The binder covered a surface of the bacterial tail completion protein gp17 formed mainly by the strand near its C-terminus, together with neighboring strands and loops. The surface mixed aromatic and sulfur-containing side chains with threonines, lysines and exposed backbone. All structures and outcomes described here were computed, and none was measured in an assay.

Target sequence: MIKKINLIDLHEAIKNKLEEKTDLRAYDVVPEDVKAPFLSLQCVGKEDSSTKTMFIEKFMFYIHCFAEGDSSTKIYDVINKVEEALTEDIELPSEYNLVNQVEEGIVQIITETETFEKRAILEYSFNICYGFKCKI

Starting binder, a 90-residue minibinder: GKKLKIYVADKSREEVIELVKKKLEKKKDSNEPFAFAIHNEKTDEYVFGIVQDGKYGYIEADADEAPFFIEQFNRLLSGKIKKMPFFFQN

Here is the predicted structure of the unmutated complex.
């Protein structure tokens, strides 16, 4: 039986890295009265990514960046902060093995000219190894 | 602590696997985790031999995978982790 990572532990590891390195709050559910800038985390899904040598699951997350829309530099600044933060690996409990994390790219940048609100969606993947395939 | 020993060879894939099997046979009764690797320069691939908990086997890895395996075996041999989750296929 393989012990797979708890999604709560993975979400918390991503949240903690982001909050530590960006100085922005990263919400699971965004409160109504929160002022930009802030982040929101969304687990998009997971898939098998095993190789000939490793049992791997790939977890896909969206990181939603929110900024005031009075100029494009504010949303770009939030994007840059997230990207810089995630050049460092997230920290998982020691029983889990992070193979790597991958900056997949910017999914979308939404510009609201009437509301001064800007939002960017960044995709990151986290590859978790559960064990190694050995031949005899 | 202990570090993974990486030998170098310039041989066929099958010859390198036989070398690994011979070394594993000599170490199969080890009381401690035992691991080593052969980097085959002819194929630019690594073969990792492992003995743990009365079981032994090998892993064929390409050059892209090798750094991750080297790191994990070093953690095992240094005592930073007690056990690696190996799944033996045959």
């Amino acid at each position: 039986m393989i012990k797979k990572i708890n999604l709560i532990d993975l979400h918390e590891a991503i949240k903690n890295k982001l909050e530590e390195k960006t100085d922005l709050r990263a919400y699971d559910v965004v409160p109504e009265d929160v002022k930009a800038p802030f982040l929101s985390l969304q687990c998009v899904g997971k898939e098998d990514s095993s190789t000939k040598t490793m049992f791997i699951e790939k977890f896909m997350f969206y990181i939603h960046c929110f900024a005031e829309g009075d100029s494009s530099t504010k949303i770009y600044d939030v994007i840059n902060k997230v990207e810089e933060a995630l050049t460092e690996d997230i920290e998982l409990p020691s029983e889990y093995n992070l193979v790597n994390q991958v900056e997949e790219g910017i999914v979308q940048i939404i510009t609201e000219t009437e509301t001064f609100e800007k939002r960017a969606i960044l995709e990151y993947s986290f590859n978790i190894c559960y064990g190694f395939k050995c031949k005899i | 602590g202990k570090k993974l020993k990486i030998y170098v060879a310039d041989k066929s894939r099958e010859e390198v696997i036989e070398l690994v099997k011979k070394k594993l046979e000599k170490k199969k009764d080890s009381n401690e985790p035992f691991a080593f690797a052969i980097h085959n320069e002819k194929t630019d691939e690594y073969v990792f031999g492992i003995v743990q908990d009365g079981k032994y086997g090998y892993i064929e890895a390409d050059a892209d995978e090798a750094p991750f395996f080297i790191e994990q075996f070093n953690r095992l041999l240094s005592g930073k982790i007690k056990k690696m989750p190996f799944f033996f296929q045959n």

The binder's fifth strand paired with the target backbone at F132 and C134, its fourth strand lay against K135, and its second helix covered the target's T53, M54 and F132. Each candidate was made by mutating the incumbent, the best design up to that point, and was compared with it. All mutations were in the binder.

## Candidate 1: I59L, E60D, F87W

In the binder's fourth strand, I59 touched the target's T53 and C134, and E60 formed a salt bridge with K135. In the fifth, F87 lay against the target's I2, F55 and G131. The candidate ranked lower. L59 lost T53, the shorter D60 lost the salt bridge, and W87 lost G131 while keeping its backbone hydrogen bonds. Any of these losses could have contributed.

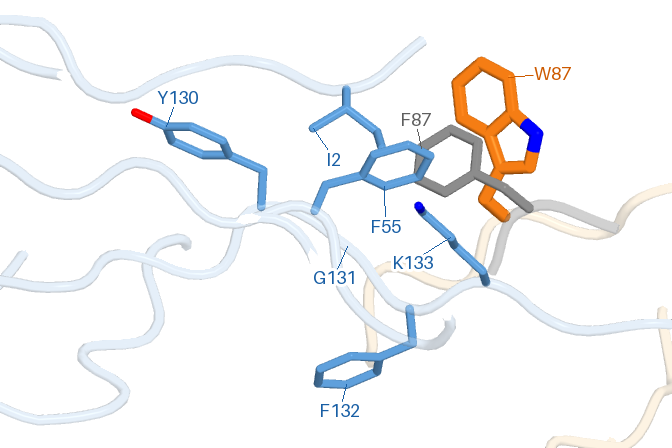
F87W near the target's I2, F55 and G131, with the old side chain gray, the new one orange and target residues blue. Each close-up shows one of several predicted models, with close polar atoms joined by dashes; a bond that most other predictions lack is treated as absent in the text.

## Candidate 2: K21E, E60T, E65K

K21, in the first helix, only grazed the target's I136. E60 paired with K135, and E65, in the second helix, hydrogen-bonded to the target's T51 and T53. This combination came out far behind in the prediction and could not be placed reliably on the target. Removing both interface carboxylates was a plausible cause, although no mutation was isolated.

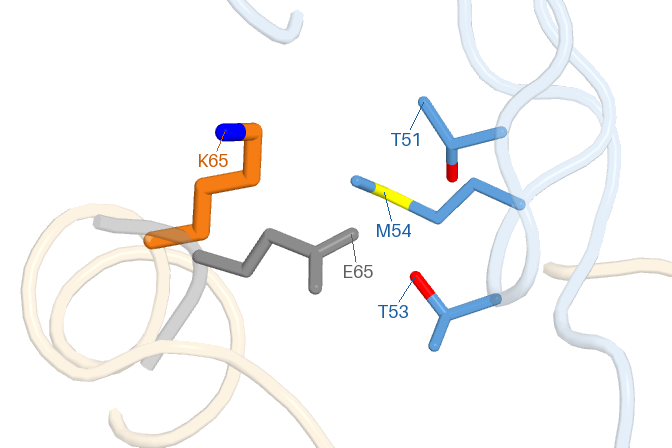
E65K, overlaid on the earlier design's pose, near the target's T51, T53 and M54.

## Candidate 3: I59Y, E65T, F87N

These mutations replaced the side chains that met the target's T53 and C134 (I59), T51 and T53 (E65), and I2, F55 and G131 (F87). The result was a much poorer predicted binder, with no dependable binding geometry. Tyrosine may have crowded position 59, threonine may have fallen short of its partners, and asparagine offered little nonpolar surface, but these effects could not be separated.

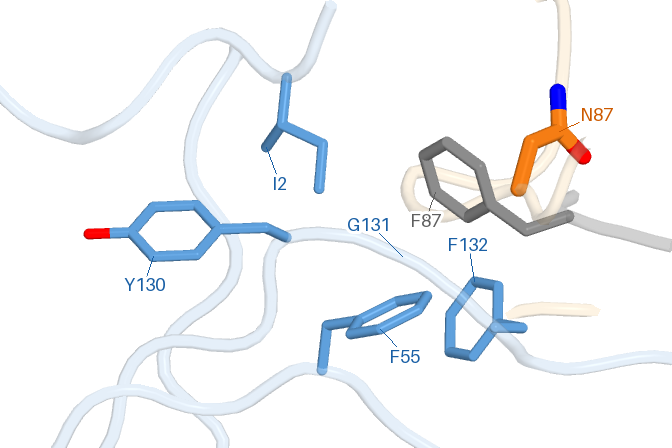
F87N, superposed on the earlier design's pose, near the target's I2, F55 and G131.

## Candidate 4: F87Y

A hydroxyl was added to the binder's F87, whose ring rested on the target's I2, F55 and G131. The ranking was essentially unchanged, and the incumbent stayed. Y87 kept those contacts and the backbone bonds to F132 and C134, suggesting that the hydroxyl was accommodated without adding anything.

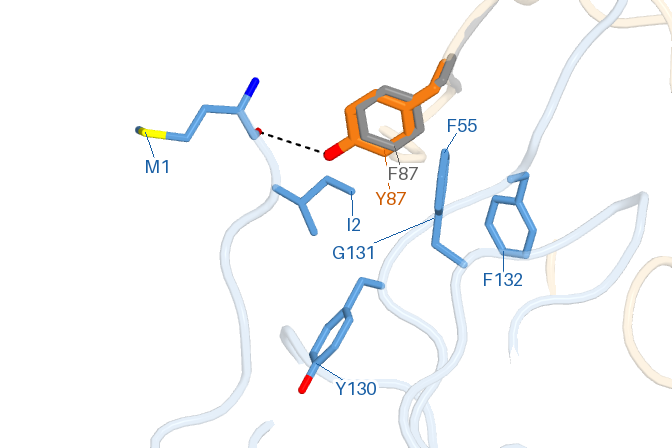
F87Y beside the target's I2, F55 and G131.

## Candidate 5: Y58A

Y58, in the fourth strand, lay against the target's K135 and I136 and made a backbone hydrogen bond with K135. The alanine variant ranked far lower, and its position on the target was uncertain. Because alanine can make the same backbone bond, the loss probably came from the ring, which may have supported the strand as well as covering the target's C-terminus.

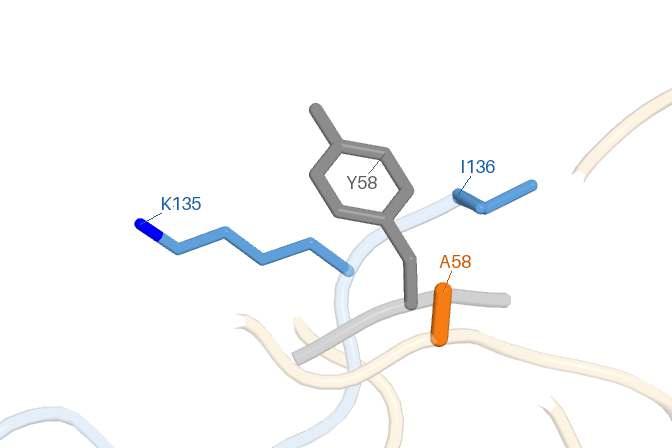
Y58A beside the target's K135 and I136.

## Candidate 6: R13K

R13, in the first helix, held a positive charge close to the target's positively charged K135. Lysine came out level in the prediction and was not kept. K13 made no persistent contact with the target, so the nearby like charge had apparently cost little.

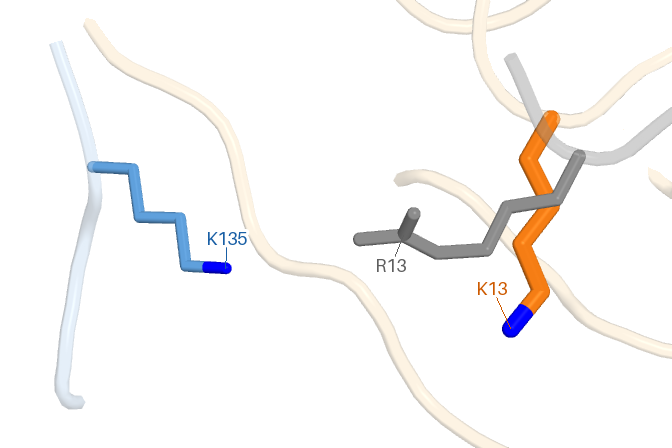
R13K near the target's K135.

## Candidate 7: I59A

This mutation trimmed the fourth-strand isoleucine that sat against the target's T53 and C134. The candidate was a poorer predicted binder. A59 merely brushed K133 and C134, and the binder's P85 lost its side-chain contact with F132. The isoleucine's bulk probably filled space that helped seat the neighboring parts of the binder.

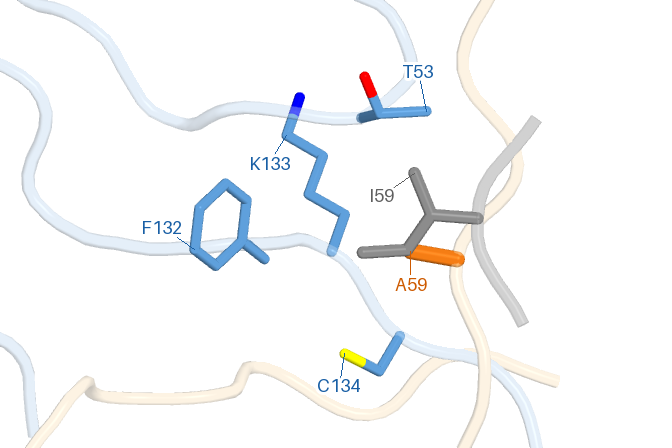
I59A among the target's T53, F132, K133 and C134.

## Candidate 8: F86L

F86, in the fifth strand, touched the target's F132 and C134. With leucine there, the design ranked higher and became the incumbent. L86 touched the same residues, so the contacts did not explain the gain. A smaller, more flexible nonpolar side chain may have fitted more easily beside the ring of F132.

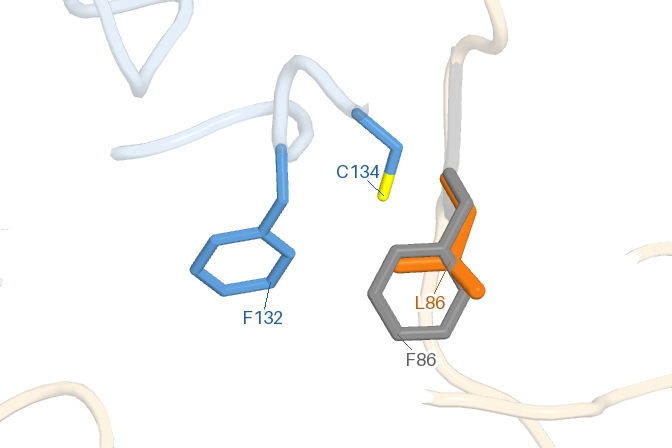
F86L against the target's F132 and C134.

## Candidate 9: F68A

F68 projected from the second helix into a largely nonpolar patch formed by the target's M54, N97, V99, C129 and F132. Removing the ring put the candidate far behind in the prediction. A68 had no lasting target contact, and the binder's adjacent F69 lost M54. The ring most likely anchored the helix by burying a surface that a methyl group could not reach.

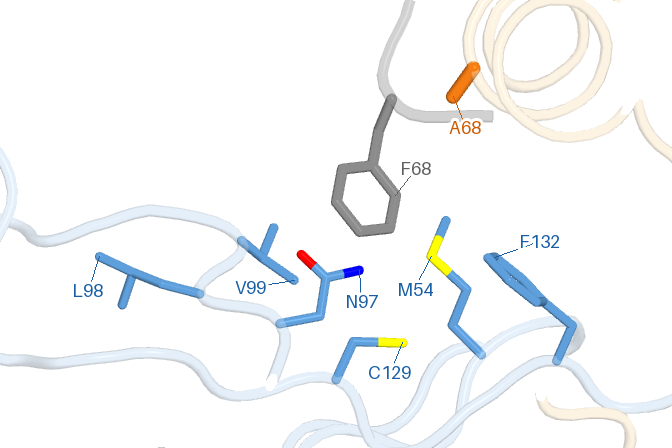
F68A facing the target's M54, N97, V99, C129 and F132.

## Candidate 10: F88Y

F88, in the fifth strand, rested on the target's C134 and I136. Tyrosine ranked about equally and was not carried forward. Y88 preserved both contacts, and the binder's E65 gained one with M54. The ring appeared to do the work at position 88, with or without a hydroxyl.

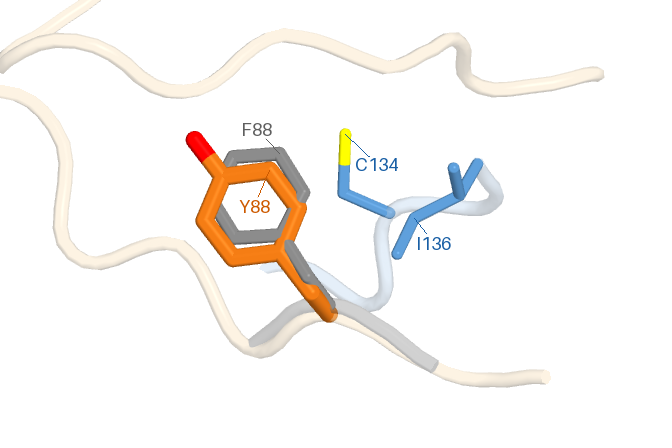
F88Y against the target's C134 and I136.

## Candidate 11: Q72N

Q72, in the second helix, touched the target's F132. Shortening it by one methylene gave a better predicted binder, which replaced the incumbent. N72 still touched F132 and now hydrogen-bonded to the target's N97, while the binder's E65 settled against T53. The shorter side chain probably held its amide at a more suitable distance from N97.

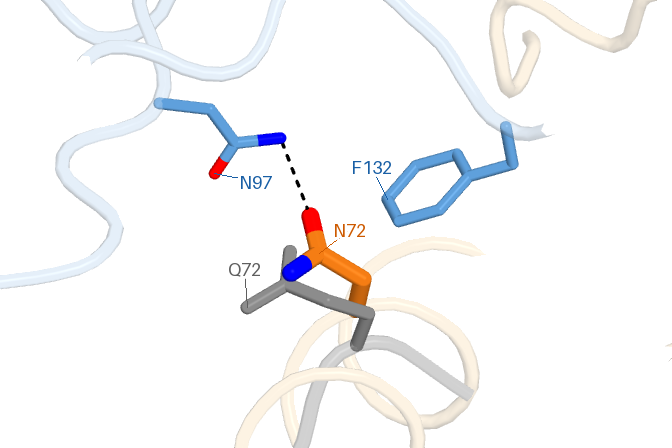
Q72N near the target's N97 and F132.

## Candidate 12: I59V

Valine removed a single carbon from I59, the fourth-strand contact with the target's T53 and C134. The candidate ranked lower. V59 kept both partners, but the binder's F68 lost the target's L98, P85 lost its side-chain contact with F132, and Q89 lost a backbone bond to I136. As with alanine, reduced bulk here seemed to loosen the surrounding interface.

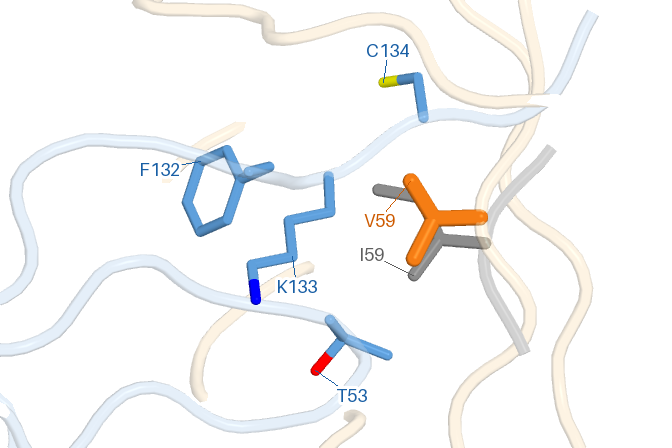
I59V among the target's T53, F132, K133 and C134.

## Candidate 13: K82P, P85N, F87Y

In the loop before the fifth strand, K82 had no regular target contact, while P85 lay against the target's Y130, G131 and F132. F87 met I2, F55 and G131. The prediction placed this candidate level with the incumbent, which was retained. N85 exchanged proline's nonpolar contacts for a hydrogen bond to the Y130 backbone, P82 stayed off the target, and Y87 behaved like phenylalanine. The binder's F68 lost L98, so gains and losses may have canceled.

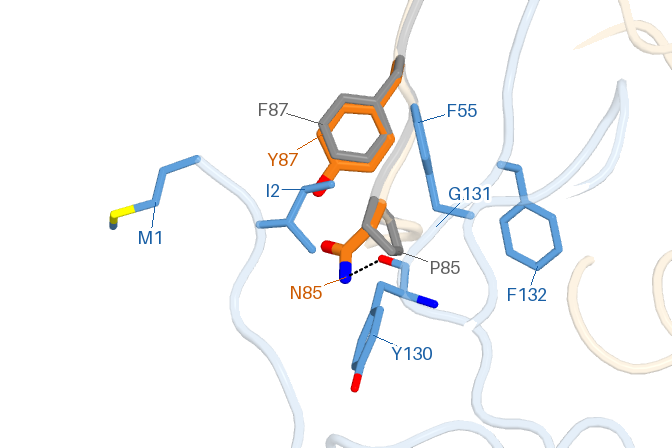
F87Y and P85N near the target's I2, F55, Y130, G131 and F132.

## Candidate 14: E65L

In the incumbent's second helix, E65 hydrogen-bonded to the target's T53 and lay against T53 and M54. Leucine came out behind in the prediction. L65 touched only M54, and the binder's F69 and P85 lost side-chain contacts with T53 and F132, respectively. The site seemed to favor a long hydrogen-bond acceptor, consistent with the earlier combinations containing lysine or threonine here.

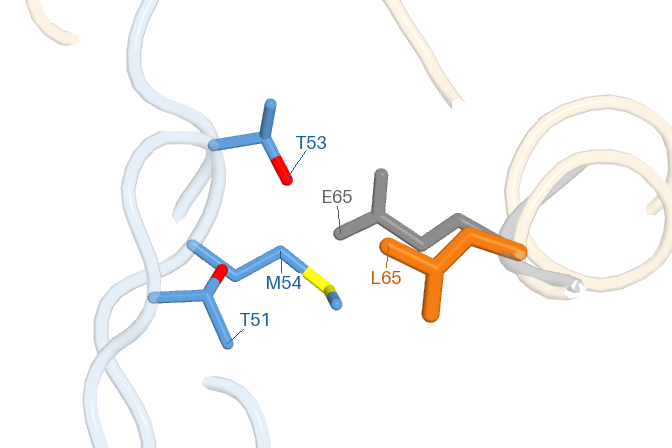
E65L near the target's T51, T53 and M54.

## Candidate 15: F87Y

The ring touching the target's I2, F55 and G131 was again changed to tyrosine, now alongside L86 and N72. The candidate ranked about the same and was set aside. Its contacts at position 87 were unchanged, suggesting that the neighboring leucine had created no role for the hydroxyl.

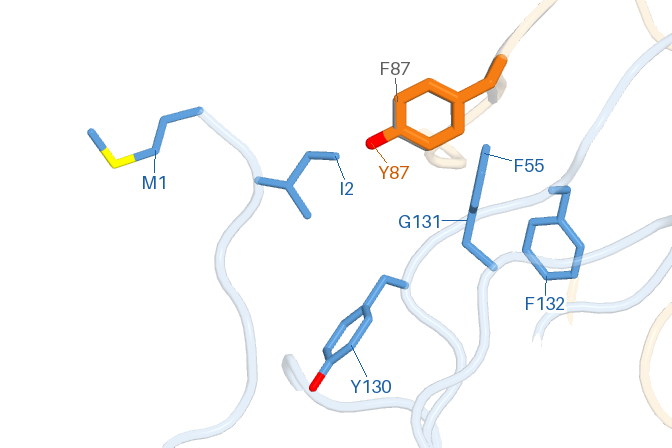
F87Y near the target's I2, F55 and G131.

## Candidate 16: D62P, E71K, P85N

Neither D62, in the fourth strand, nor E71, in the second helix, consistently touched the target. The loop residue P85 lay against the target's Y130, G131 and F132. The candidate ranked higher, and all three mutations were carried forward. N85 hydrogen-bonded to the Y130 backbone and kept the backbone bond with F132, K71 grazed L98, and P62 made no regular contact. The binder's E65 lost its close fit against T53, and Q89 its backbone bond to I136. P85N had brought no net gain in candidate 13, so the improvement could not be assigned to it, and effects on the binder's own conformation or charge remained possible.

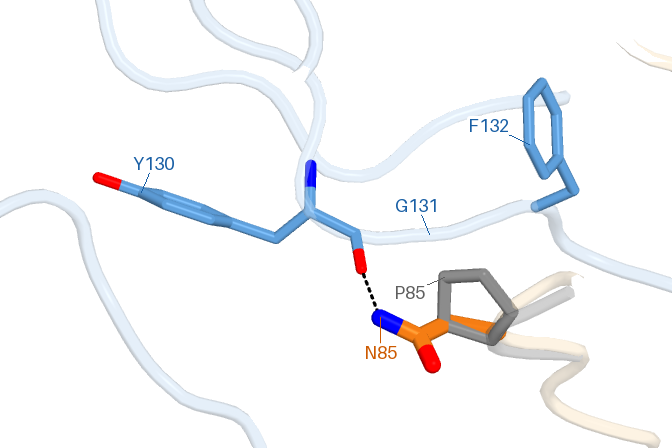
P85N beside the target's Y130, G131 and F132.

## Candidate 17: F87Y

With N85 now nearby, tyrosine replaced the binder's F87 against the target's I2, F55 and G131. Predicted binding hardly moved, and the incumbent stood. Y87 reproduced the side-chain and backbone contacts, again implying that the shared ring was what counted.

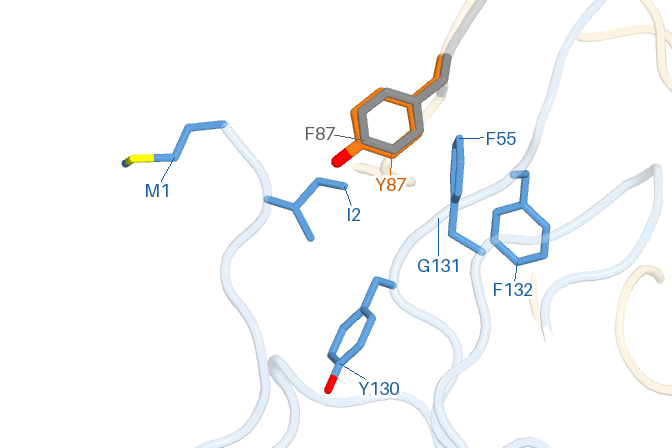
F87Y facing the target's I2, F55 and G131.

## Candidate 18: K27Q, E41K, F87Y

K27, in the first helix, and E41, in a loop, had no stable target contacts, whereas F87 touched the target's I2, F55 and G131. The combination was neither a better nor a poorer predicted binder and was not kept. Q27 and K41 also stayed clear of the target and Y87 kept the ring's contacts, which probably explained the lack of effect.

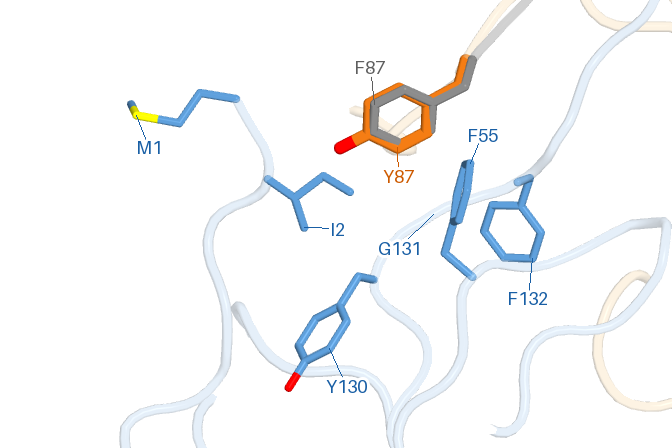
F87Y alongside the target's I2, F55 and G131.

## Candidate 19: E32K, Y56H, F87Y

The loop residue E32 made no sustained target contact, Y56 in the fourth strand skimmed the target's K135, and F87 met I2, F55 and G131. The candidate ranked on a par with the incumbent and did not replace it. K32 remained off the target, H56 lightly touched K135 and I136, and Y87 matched phenylalanine. The binder's Q89 lost its contact with K133, apparently at little net cost.

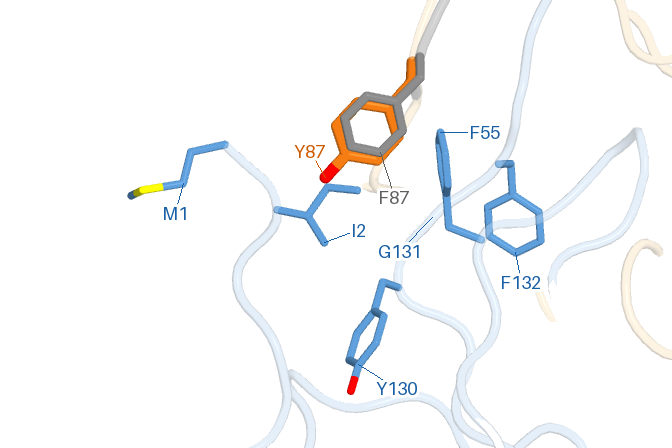
F87Y with the target's I2, F55 and G131.

## The resulting design and the target's preferences

Candidate 16 was the best design overall, carrying D62P, E71K, Q72N, P85N and F86L. It ranked far higher than the starting binder, and its interface was predicted with confidence.

Its sequence: GKKLKIYVADKSREEVIELVKKKLEKKKDSNEPFAFAIHNEKTDEYVFGIVQDGKYGYIEAPADEAPFFIKNFNRLLSGKIKKMNLFFQN

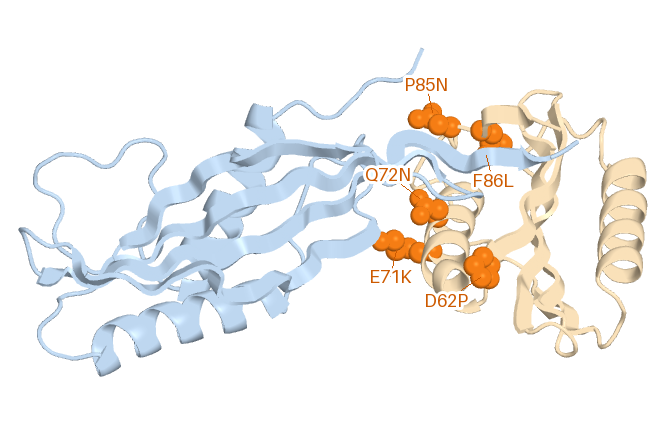
The whole final complex, with the target pale blue, the binder pale orange and side chains that differ from the start as orange spheres.

The predictions favored a binder strand paired with the target backbone at F132 and C134, supported by well-fitted nonpolar side chains. They favored large rings at binder position 68, in the patch around the target's M54, V99, C129 and F132, and at position 58, over K135 and I136, although only alanine was tested against them. Isoleucine was preferred at 59, against T53 and C134, and leucine outranked phenylalanine at 86. Phenylalanine and tyrosine served equally at 87 and 88.

Around this core, the predictions favored polar side chains of suitable length: glutamate at 65 for the target's T51 and T53, and asparagine at 72 for N97. The glutamate at 60, paired with K135, and the asparagine at 85, bonded to the Y130 backbone, were part of the best interface, but neither position was changed alone. The changes to avoid, according to the predictions, were removing the rings at 58 or 68, shrinking 59, and putting leucine in place of the carboxylate at 65.